# Designing a minibinder against DivIVA

The target was the cell division protein DivIVA from Alicyclobacillaceae.

Target sequence: MTKRYYSVREANERLPALREQIKELKQAREEITIRRLSIERKKREIKSVTPDQFFLEEAEIEFMLIAARQQIDHLEAQSIFIKDIDAGLIDFLTKIGDREGYLCWRNGEPSVRFWHGIEEGFSGRKPLFDQEI

Starting binder: MSQLEELIEFAERFLEKFQKFLERKIRELEEAKEKGDDEEVKEKERRIRRVRRFLRKVRMMKRRFLRQLEEEEEEEEE

In silico complex, binder last:
Amino acid sequence: MTKRYYSVREANERLPALREQIKELKQAREEITIRRLSIERKKREIKSVTPDQFFLEEAEIEFMLIAARQQIDHLEAQSIFIKDIDAGLIDFLTKIGDREGYLCWRNGEPSVRFWHGIEEGFSGRKPLFDQEI
Amino acid sequence: MSQLEELIEFAERFLEKFQKFLERKIRELEEAKEKGDDEEVKEKERRIRRVRRFLRKVRMMKRRFLRQLEEEEEEEEE
């Protein structure tokens, strides 16, 4: 896949959709957990489990995992990286001067206002100056 | 190897498998109707509706994968 580099403006334009996508991914993970626990509980309560008894429920979980993976892969193909689903940490590939870096955003922040280098992470992020925006 | 091609093949095999599963459940519903067991009929009808709803979701996702694959191939040809 060809790398895509984001300006601050382009990254900010993506935030409304990203907020919804993060929410959907969090919800899918929670629903998968609930469904797995429900199946496990029912299997313990039933003495004669047939091979087909939970076939649909297990298939639904598998499909939810595949859909979530595809959503993540699609973002990565656009050079958008989810570093932590729970914290909502997002990196956009960018250039700072002639060097590659990441625009760094945490879900809950109103806009993209930080960056860090390739080898740095969220803890090493620095504020953007207006000229860099 | 294209991950989208693998996902499309997975969806196709999944649809074939669950179409056979659905056909089996429809036969079980017909047997329950012949017995006159109203509670069993209601349960099996509910399960069949859930299977059909799930299959629609899989078909929709397969169409999305196909569109994305076509978009990627068009970008590579330019």
């Amino acid at each position: 896949m060809t790398k895509r580099y984001y300006s601050v403006r382009e990254a900010n334009e993506r935030l409304p959709a990203l907020r919804e996508q993060i929410k959907e991914l969090k919800q899918a993970r929670e629903e998968i957990t609930i469904r797995r626990l429900s199946i496990e509980r029912k299997k313990r309560e039933i003495k004669s489990v047939t091979p087909d008894q939970f076939f649909l429920e297990e298939a639904e979980i598998e499909f939810m995992l595949i859909a979530a993976r595809q959503q993540i892969d699609h973002l990565e193909a656009q050079s958008i990286f989810i570093k932590d689903i729970d914290a909502g940490l997002i990196d956009f590939l960018t250039k700072i001067g002639d060097r590659e870096g990441y625009l760094c955003w945490r879900n809950g922040e109103p806009s993209v206002r930080f960056w860090h280098g390739i080898e740095e992470g969220f803890s090493g992020r620095k504020p953007l100056f207006d000229q860099e925006i | 190897m294209s991950q989208l091609e693998e996902l499309i093949e997975f969806a196709e095999r999944f649809l074939e498998k669950f179409q056979k599963f659905l056909e089996r459940k429809i036969r079980e519903l017909e047997e329950a109707k012949e017995k006159g067991d109203d509670e069993e009929v209601k349960e099996k009808e509910r399960r069949i509706r859930r299977v059909r709803r799930f299959l629609r979701k899989v078909r929709m996702m397969k169409r999305r994968f196909l569109r994305q694959l076509e978009e990627e191939e068009e970008e590579e040809e330019e």

All structures and effects on binding described here were computed, not measured.

## The surface around target Phe55 and Phe63

The first mutant had tyrosine in place of Phe54, a residue of the binder's second helix that rested against target Leu56, Ala59, Glu60 and Phe63. Predicted verdict: a large loss against the reference, initially the starting binder. No reliable pose emerged. The added hydroxyl may have been costly to bury in this mostly nonpolar patch.

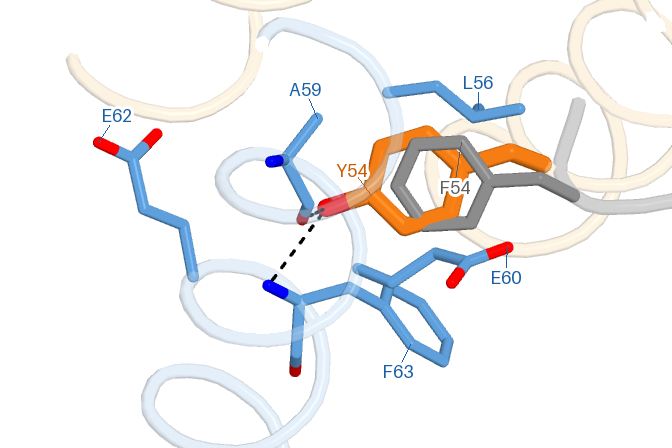
Tyrosine in place of binder Phe54, beside target Leu56, Ala59, Glu60, Glu62 and Phe63, with the old side chain gray, the new one orange and target residues blue. Each close-up shows one of several predicted models, with close polar atoms joined by dashes; the text goes by what most predictions agree on, which may be fewer bonds.

One turn along, serine went in place of Val58, which touched target Phe63. This edit decreased the binder's predicted affinity and left its placement uncertain. A small polar side chain probably made a poor cover for the aromatic ring.

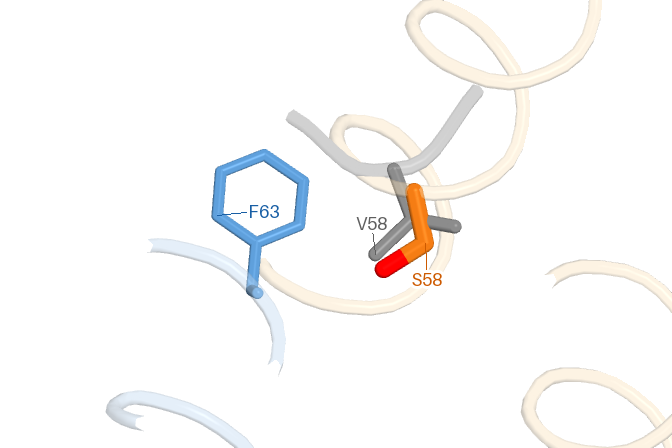
Serine in place of binder Val58, beside target Phe63.

On the first helix, a mutant combined leucine in place of Gln3, tyrosine in place of Phe14 and glutamine in place of Phe18. Gln3 had grazed target Asp73, Phe14 had met target Ala59, and Phe18 had covered target Phe55, Leu56 and Ala59. This binder was predicted to be much weaker than the reference. It had no dependable pose; new polar groups at 14 and 18 were plausible causes, but no edit was isolated.

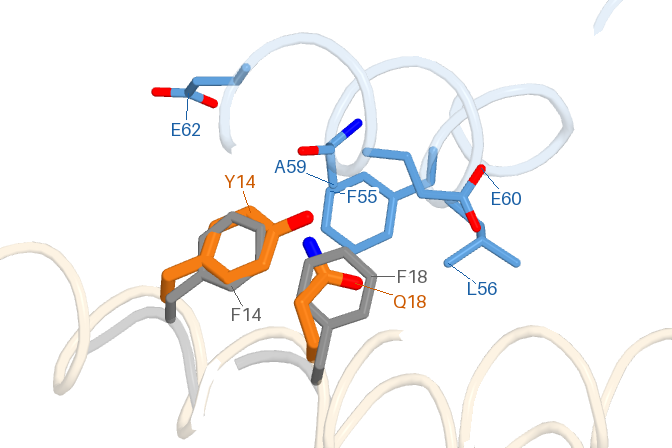
Glutamine in place of binder Phe18 and tyrosine in place of Phe14, laid onto the earlier pose beside target Phe55, Leu56, Ala59, Glu60 and Glu62.

## The flanks of the site

Next came valine in place of Lys17, glutamine in place of Arg24 and tyrosine in place of Phe65. The old residues had, respectively, leaned on target Phe55, formed a salt bridge with target Asp52 and touched target Gln70. Incorporating these edits was predicted to leave affinity about the same. Val17 and Tyr65 kept their partners, Gln24 had no lasting contact, and binder Phe14 reached target Glu62. The lost salt bridge was apparently dispensable, or offset.

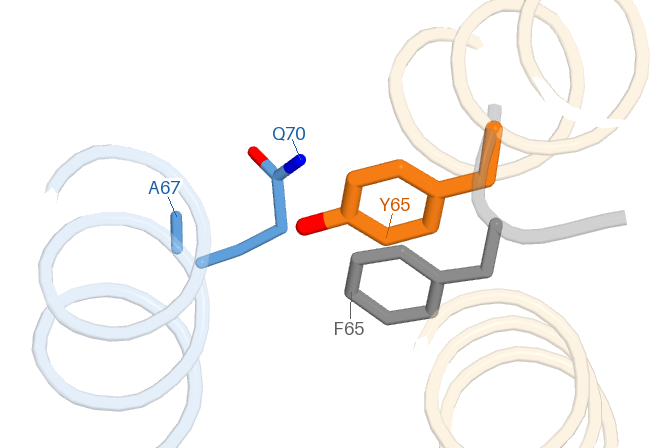
Tyrosine in place of binder Phe65, beside target Ala67 and Gln70.

Lysine was tried in place of Arg50, which lay on target Leu56 and paired with target Glu57 and Glu60, close to the like-charged target Arg35. Predicted binding deteriorated. Lys50 kept only Leu56, and binder Arg47 slipped off that leucine, although binder Phe21 and Lys25 reached target Asp52. The lost salt bridges may have mattered in this particular binder.

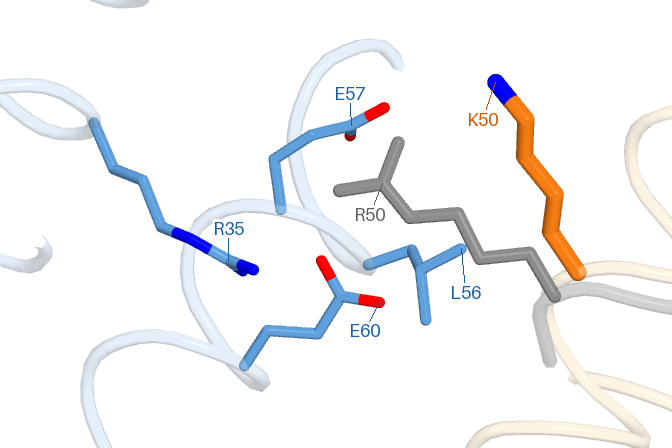
Lysine in place of binder Arg50, beside target Arg35, Leu56, Glu57 and Glu60.

Another mutant had leucine in place of Phe21, which rested on target Phe55. Predicted verdict: a loss. The complex could not be modelled with confidence. Leucine perhaps lacked the reach or flat face needed against the target's ring.

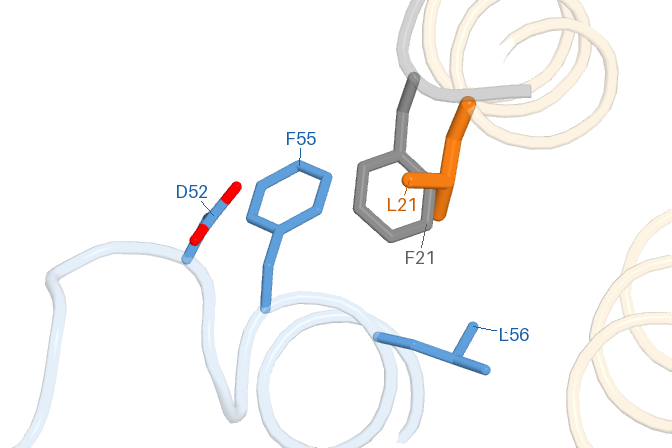
Leucine in place of binder Phe21, beside target Asp52, Phe55 and Leu56.

## The stretch from target Ile66 to His74

One mutant brought together glutamate in place of Phe10, glutamine in place of Phe65 and arginine in place of Glu72. Phe10 had touched target Glu62 and Ile66, Phe65 had touched target Gln70, and Glu72 had no stable partner. These edits increased predicted affinity, and the mutant became the reference.

Glu10 stayed against Ile66 and formed a salt bridge with target Arg69. Gln65 hydrogen-bonded to Gln70, which binder Gln68 no longer did, and Arg72 touched target Met1 and paired with target Asp73. Binder Lys17 also paired with target Glu62. A better match to this polar surface probably helped, though this mutant alone could not apportion the credit.

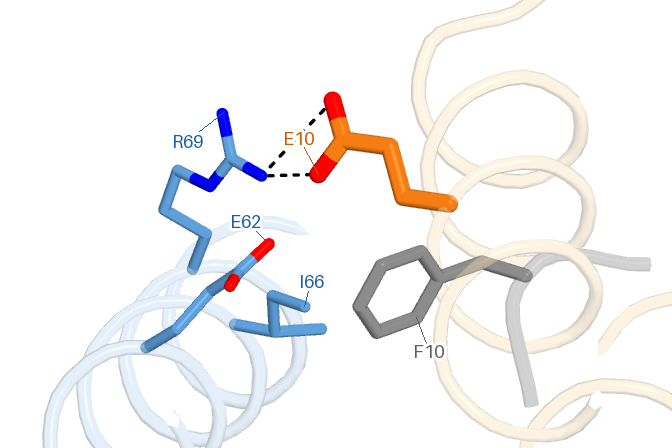
Glutamate in place of binder Phe10, beside target Glu62, Ile66 and Arg69.

Glutamate then went in place of Gln65, the hydrogen-bonding partner of target Gln70. The resulting binder was predicted to be weaker than the reference. Glu65 bonded to both Gln70 and target His74, but the salt bridges from binder Lys17 and Arg72 disappeared. Negative charge near target Asp73 may have cost more than the extra hydrogen bond returned.

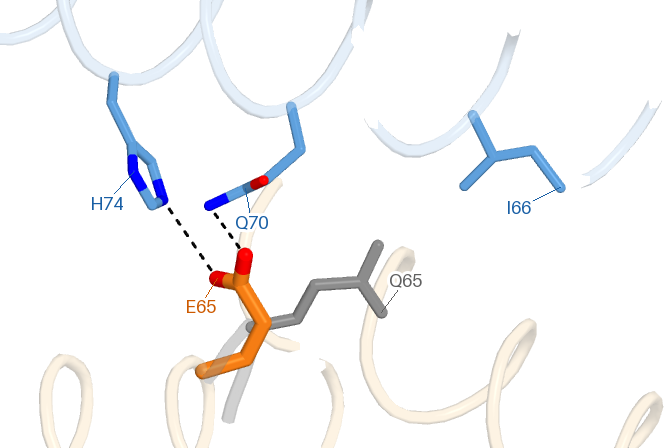
Glutamate in place of binder Gln65, beside target Ile66, Gln70 and His74.

The following mutant had glutamine in place of Met61, which spanned target Phe63, Ile66 and Ala67. Incorporating it was predicted to reduce affinity. Gln61 kept Phe63 and hydrogen-bonded to target Gln70, but left Ile66 and Ala67. The polar bond seemingly did not repay the lost hydrophobic cover.

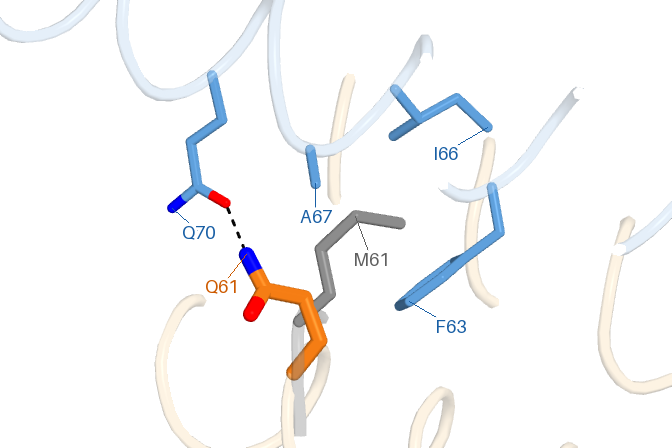
Glutamine in place of binder Met61, beside target Phe63, Ile66, Ala67 and Gln70.

## The acidic edge at target Glu57 and Glu60

Lysine in place of Arg50 was tested again in the newer reference, where the arginine still engaged target Leu56, Glu57 and Glu60. This time, predicted binding persisted essentially unchanged, even though Lys50 held no lasting contact. The contacts did not explain the difference; perhaps a better-anchored binder depended less on this edge.

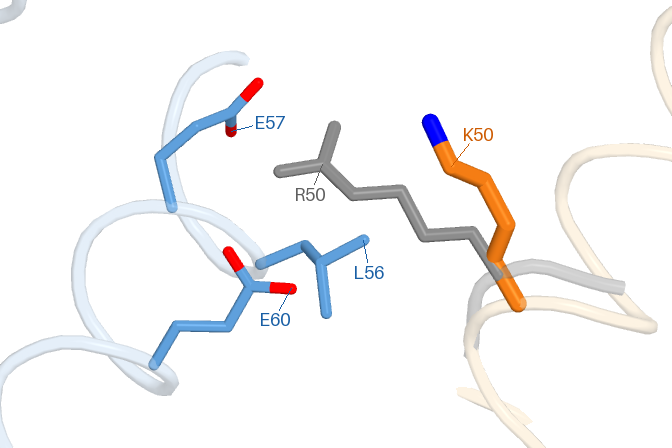
Lysine in place of binder Arg50, beside target Leu56, Glu57 and Glu60.

## The face of the binder's first helix

A mutant carried glutamine in place of Leu4, valine in place of Glu10 and isoleucine in place of Phe14. Leu4 had brushed target Asp73, Glu10 had engaged target Ile66 and Arg69, and Phe14 now lay against target Ala59, Glu62 and Phe63. Predicted verdict: a loss. Val10 kept only Ile66, Gln4 and Ile14 made no stable contact, and binder Lys17 lost its partners. The missing Arg69 salt bridge and a poor fit of β-branched isoleucine could each have contributed.

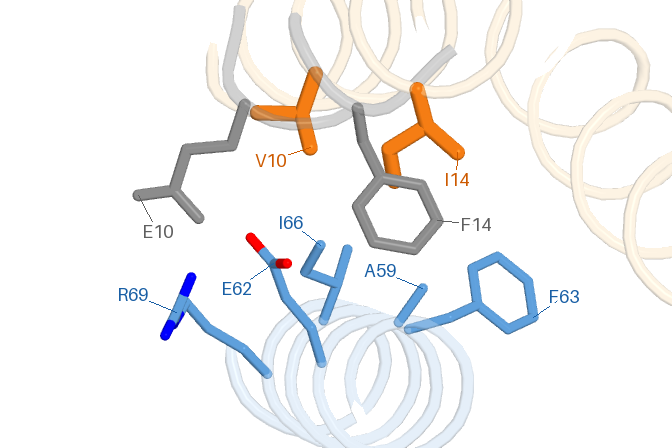
Isoleucine in place of binder Phe14 and valine in place of Glu10, beside target Ala59, Glu62, Phe63, Ile66 and Arg69.

Phenylalanine was then restored in place of Glu10, the partner of target Ile66 and Arg69. This edit decreased predicted affinity. Phe10 touched target Glu62 and Ile66, but the Arg69 salt bridge vanished, as did that between binder Lys17 and Glu62. Made alone, the reversal showed that Glu10 contributed in this reference, probably through charge pairing.

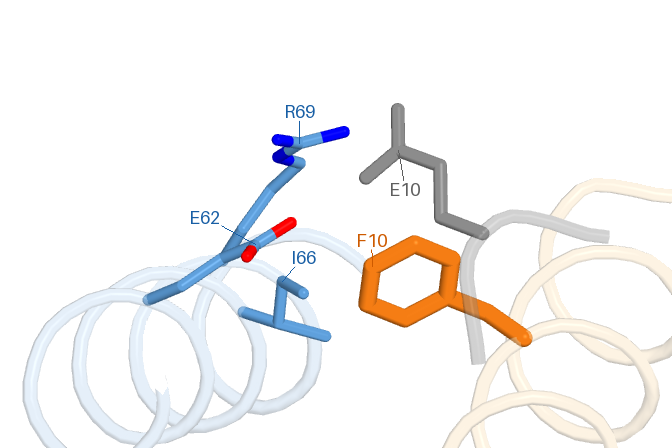
Phenylalanine in place of binder Glu10, beside target Glu62, Ile66 and Arg69.

Next, leucine went in place of Phe14, which met target Ala59, Glu62 and Phe63. This binder was predicted to be far stronger and became the reference. Leu14 kept the same partners, while binder Leu7 gained target Ile66 and binder Arg47 lost its salt bridge to target Glu57. The contacts changed little for so large a gain, but leucine may have let the helix settle closer while still filling the site.

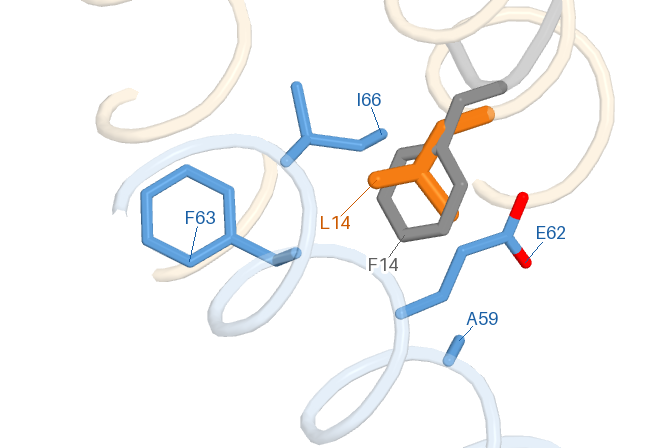
Leucine in place of binder Phe14, beside target Ala59, Glu62, Phe63 and Ile66.

Valine followed in place of Phe18, which covered target Phe55, Leu56 and Ala59. Incorporating it was predicted to boost affinity, and the edit was carried forward. Val18 touched only Phe55, so added contact could not explain the gain. A compact, still nonpolar side chain possibly relieved crowding.

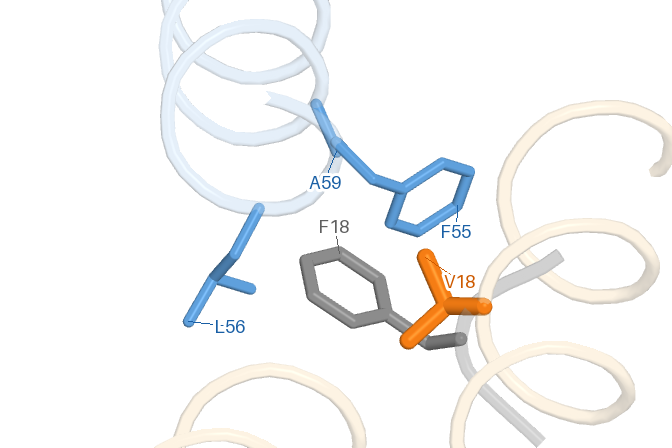
Valine in place of binder Phe18, beside target Phe55, Leu56 and Ala59.

Another mutant had histidine in place of Leu4, tyrosine in place of Leu14 and serine in place of Gln65. Leu4 had skimmed target Asp73, Leu14 had met target Ala59, Glu62 and Phe63, and Gln65 had lain against and bonded to target Gln70. Predicted binding deteriorated sharply. His4 found no partner, Tyr14 lost Ala59, and Ser65 kept only the hydrogen bond. Binder Leu7 and Lys17 also lost contacts, despite new polar bonds from the second helix. Renewed bulk at 14 was a likely culprit, though not an isolated one.

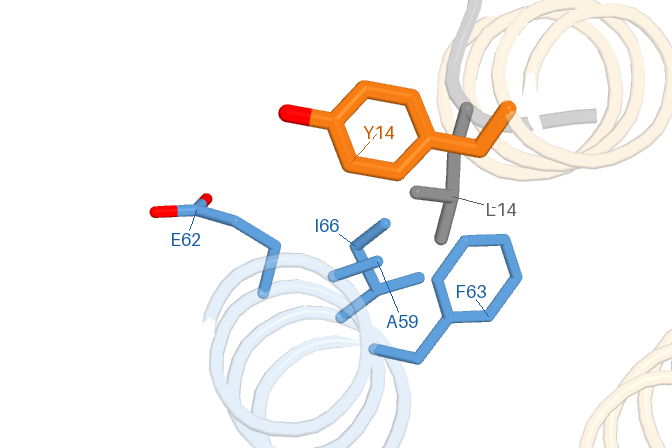
Tyrosine in place of binder Leu14, beside target Ala59, Glu62, Phe63 and Ile66.

## Around target Leu56 and along the helix

Leucine was tried in place of Arg47, by now only in light contact with target Asp52, Gln53 and Leu56. Predicted verdict: neutral. Leu47 just grazed Leu56, suggesting that this position had become peripheral.

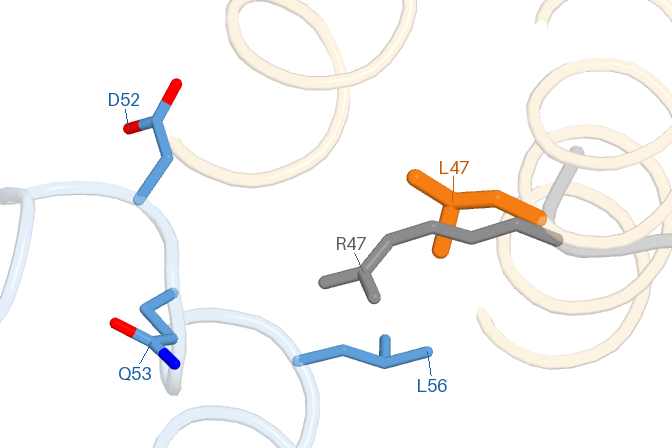
Leucine in place of binder Arg47, beside target Asp52, Gln53 and Leu56.

Leucine also went in place of Arg50, which lay on target Leu56 and paired with target Glu60. The edit did not appreciably alter predicted affinity. Leu50 made only glancing contact with Leu56, so the salt bridge, presumably exposed to water, seemed to add little here.

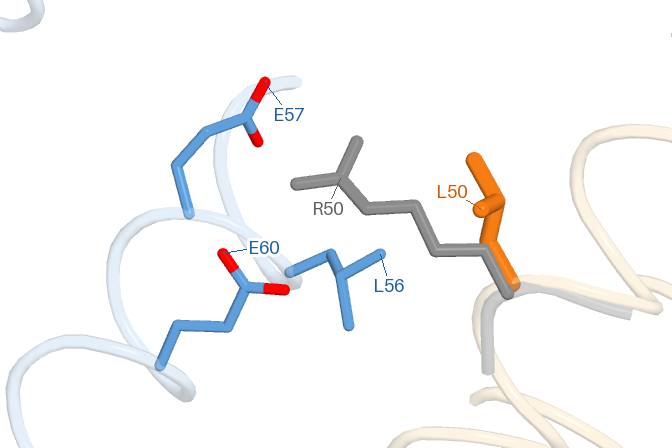
Leucine in place of binder Arg50, beside target Leu56, Glu57 and Glu60.

A further mutant combined tyrosine in place of Leu4, lysine in place of Glu10 and lysine in place of Phe54. Leu4 had brushed target Asp73, Glu10 had engaged target Ile66 and Arg69, and Phe54 had met target Leu56, Ala59, Glu60 and Phe63. This binder was predicted to be far weaker than the reference. Tyr4 hydrogen-bonded to the Asp73 backbone, but Lys10 only skimmed Ile66 and Lys54 kept only Leu56. Losing the Arg69 pairing and the central ring probably both hurt, consistent with the earlier single edits.

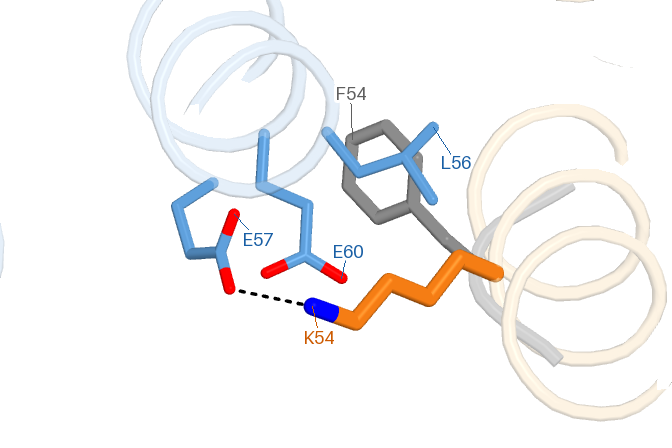
Lysine in place of binder Phe54, with the old binder laid onto the new pose, beside target Leu56, Glu57 and Glu60.

Tryptophan went in place of Lys57, which leaned on target Phe63. Incorporating it was predicted to leave affinity about the same. Trp57 touched the same ring and gained no new partner, so its extra bulk apparently went unused.

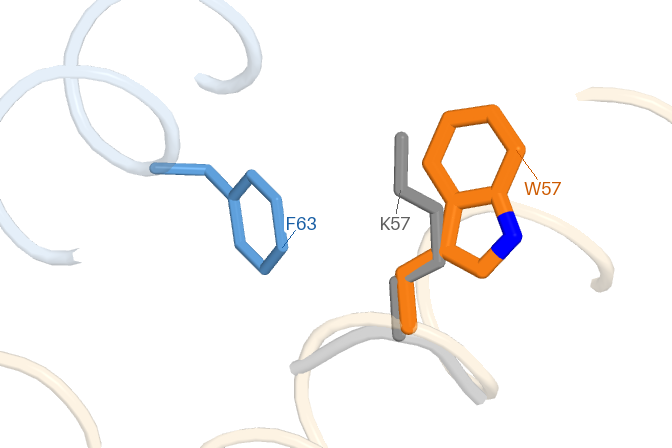
Tryptophan in place of binder Lys57, beside target Phe63.

## What the target favors

The best design was the reference that gained Val18, which also carried Glu10, Leu14, Gln65 and Arg72. It had a confidently modelled interface and was predicted to bind far better than the starting binder.

Final binder: MSQLEELIEEAERLLEKVQKFLERKIRELEEAKEKGDDEEVKEKERRIRRVRRFLRKVRMMKRRQLRQLEEREEEEEE

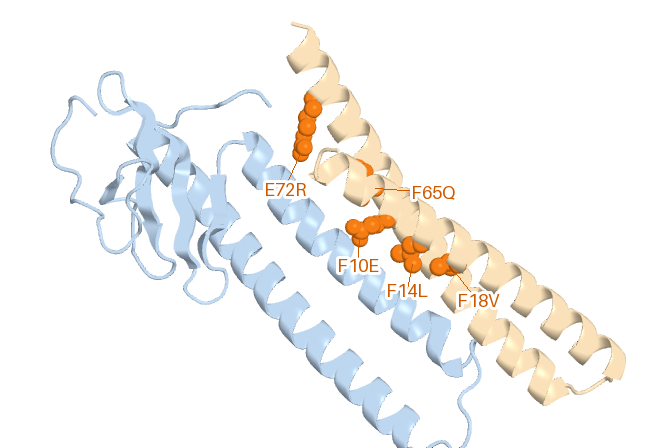
The whole final complex, with the target pale blue, the binder pale orange and side chains that differ from the start as orange spheres.

The predictions favored a nonpolar core over target Phe55, Leu56, Ala59, Phe63 and Ile66. On the binder, that meant phenylalanine at 21 and 54, valine at 58 and methionine at 61, with the smaller leucine at 14 and valine at 18 preferred to phenylalanine.

At the polar end, they favored glutamate at binder position 10, facing target Arg69, and glutamine over glutamate at 65, facing target Gln70. Binder Arg72 paired with target Asp73, although its contribution was never isolated. Binder positions 47, 50 and 57 tolerated the edits tried once the rest had improved.

The predictions argued against polar or charged groups in the core, even one added hydroxyl at binder position 54, against aromatic bulk at 14, and against trading hydrophobic cover for a hydrogen bond.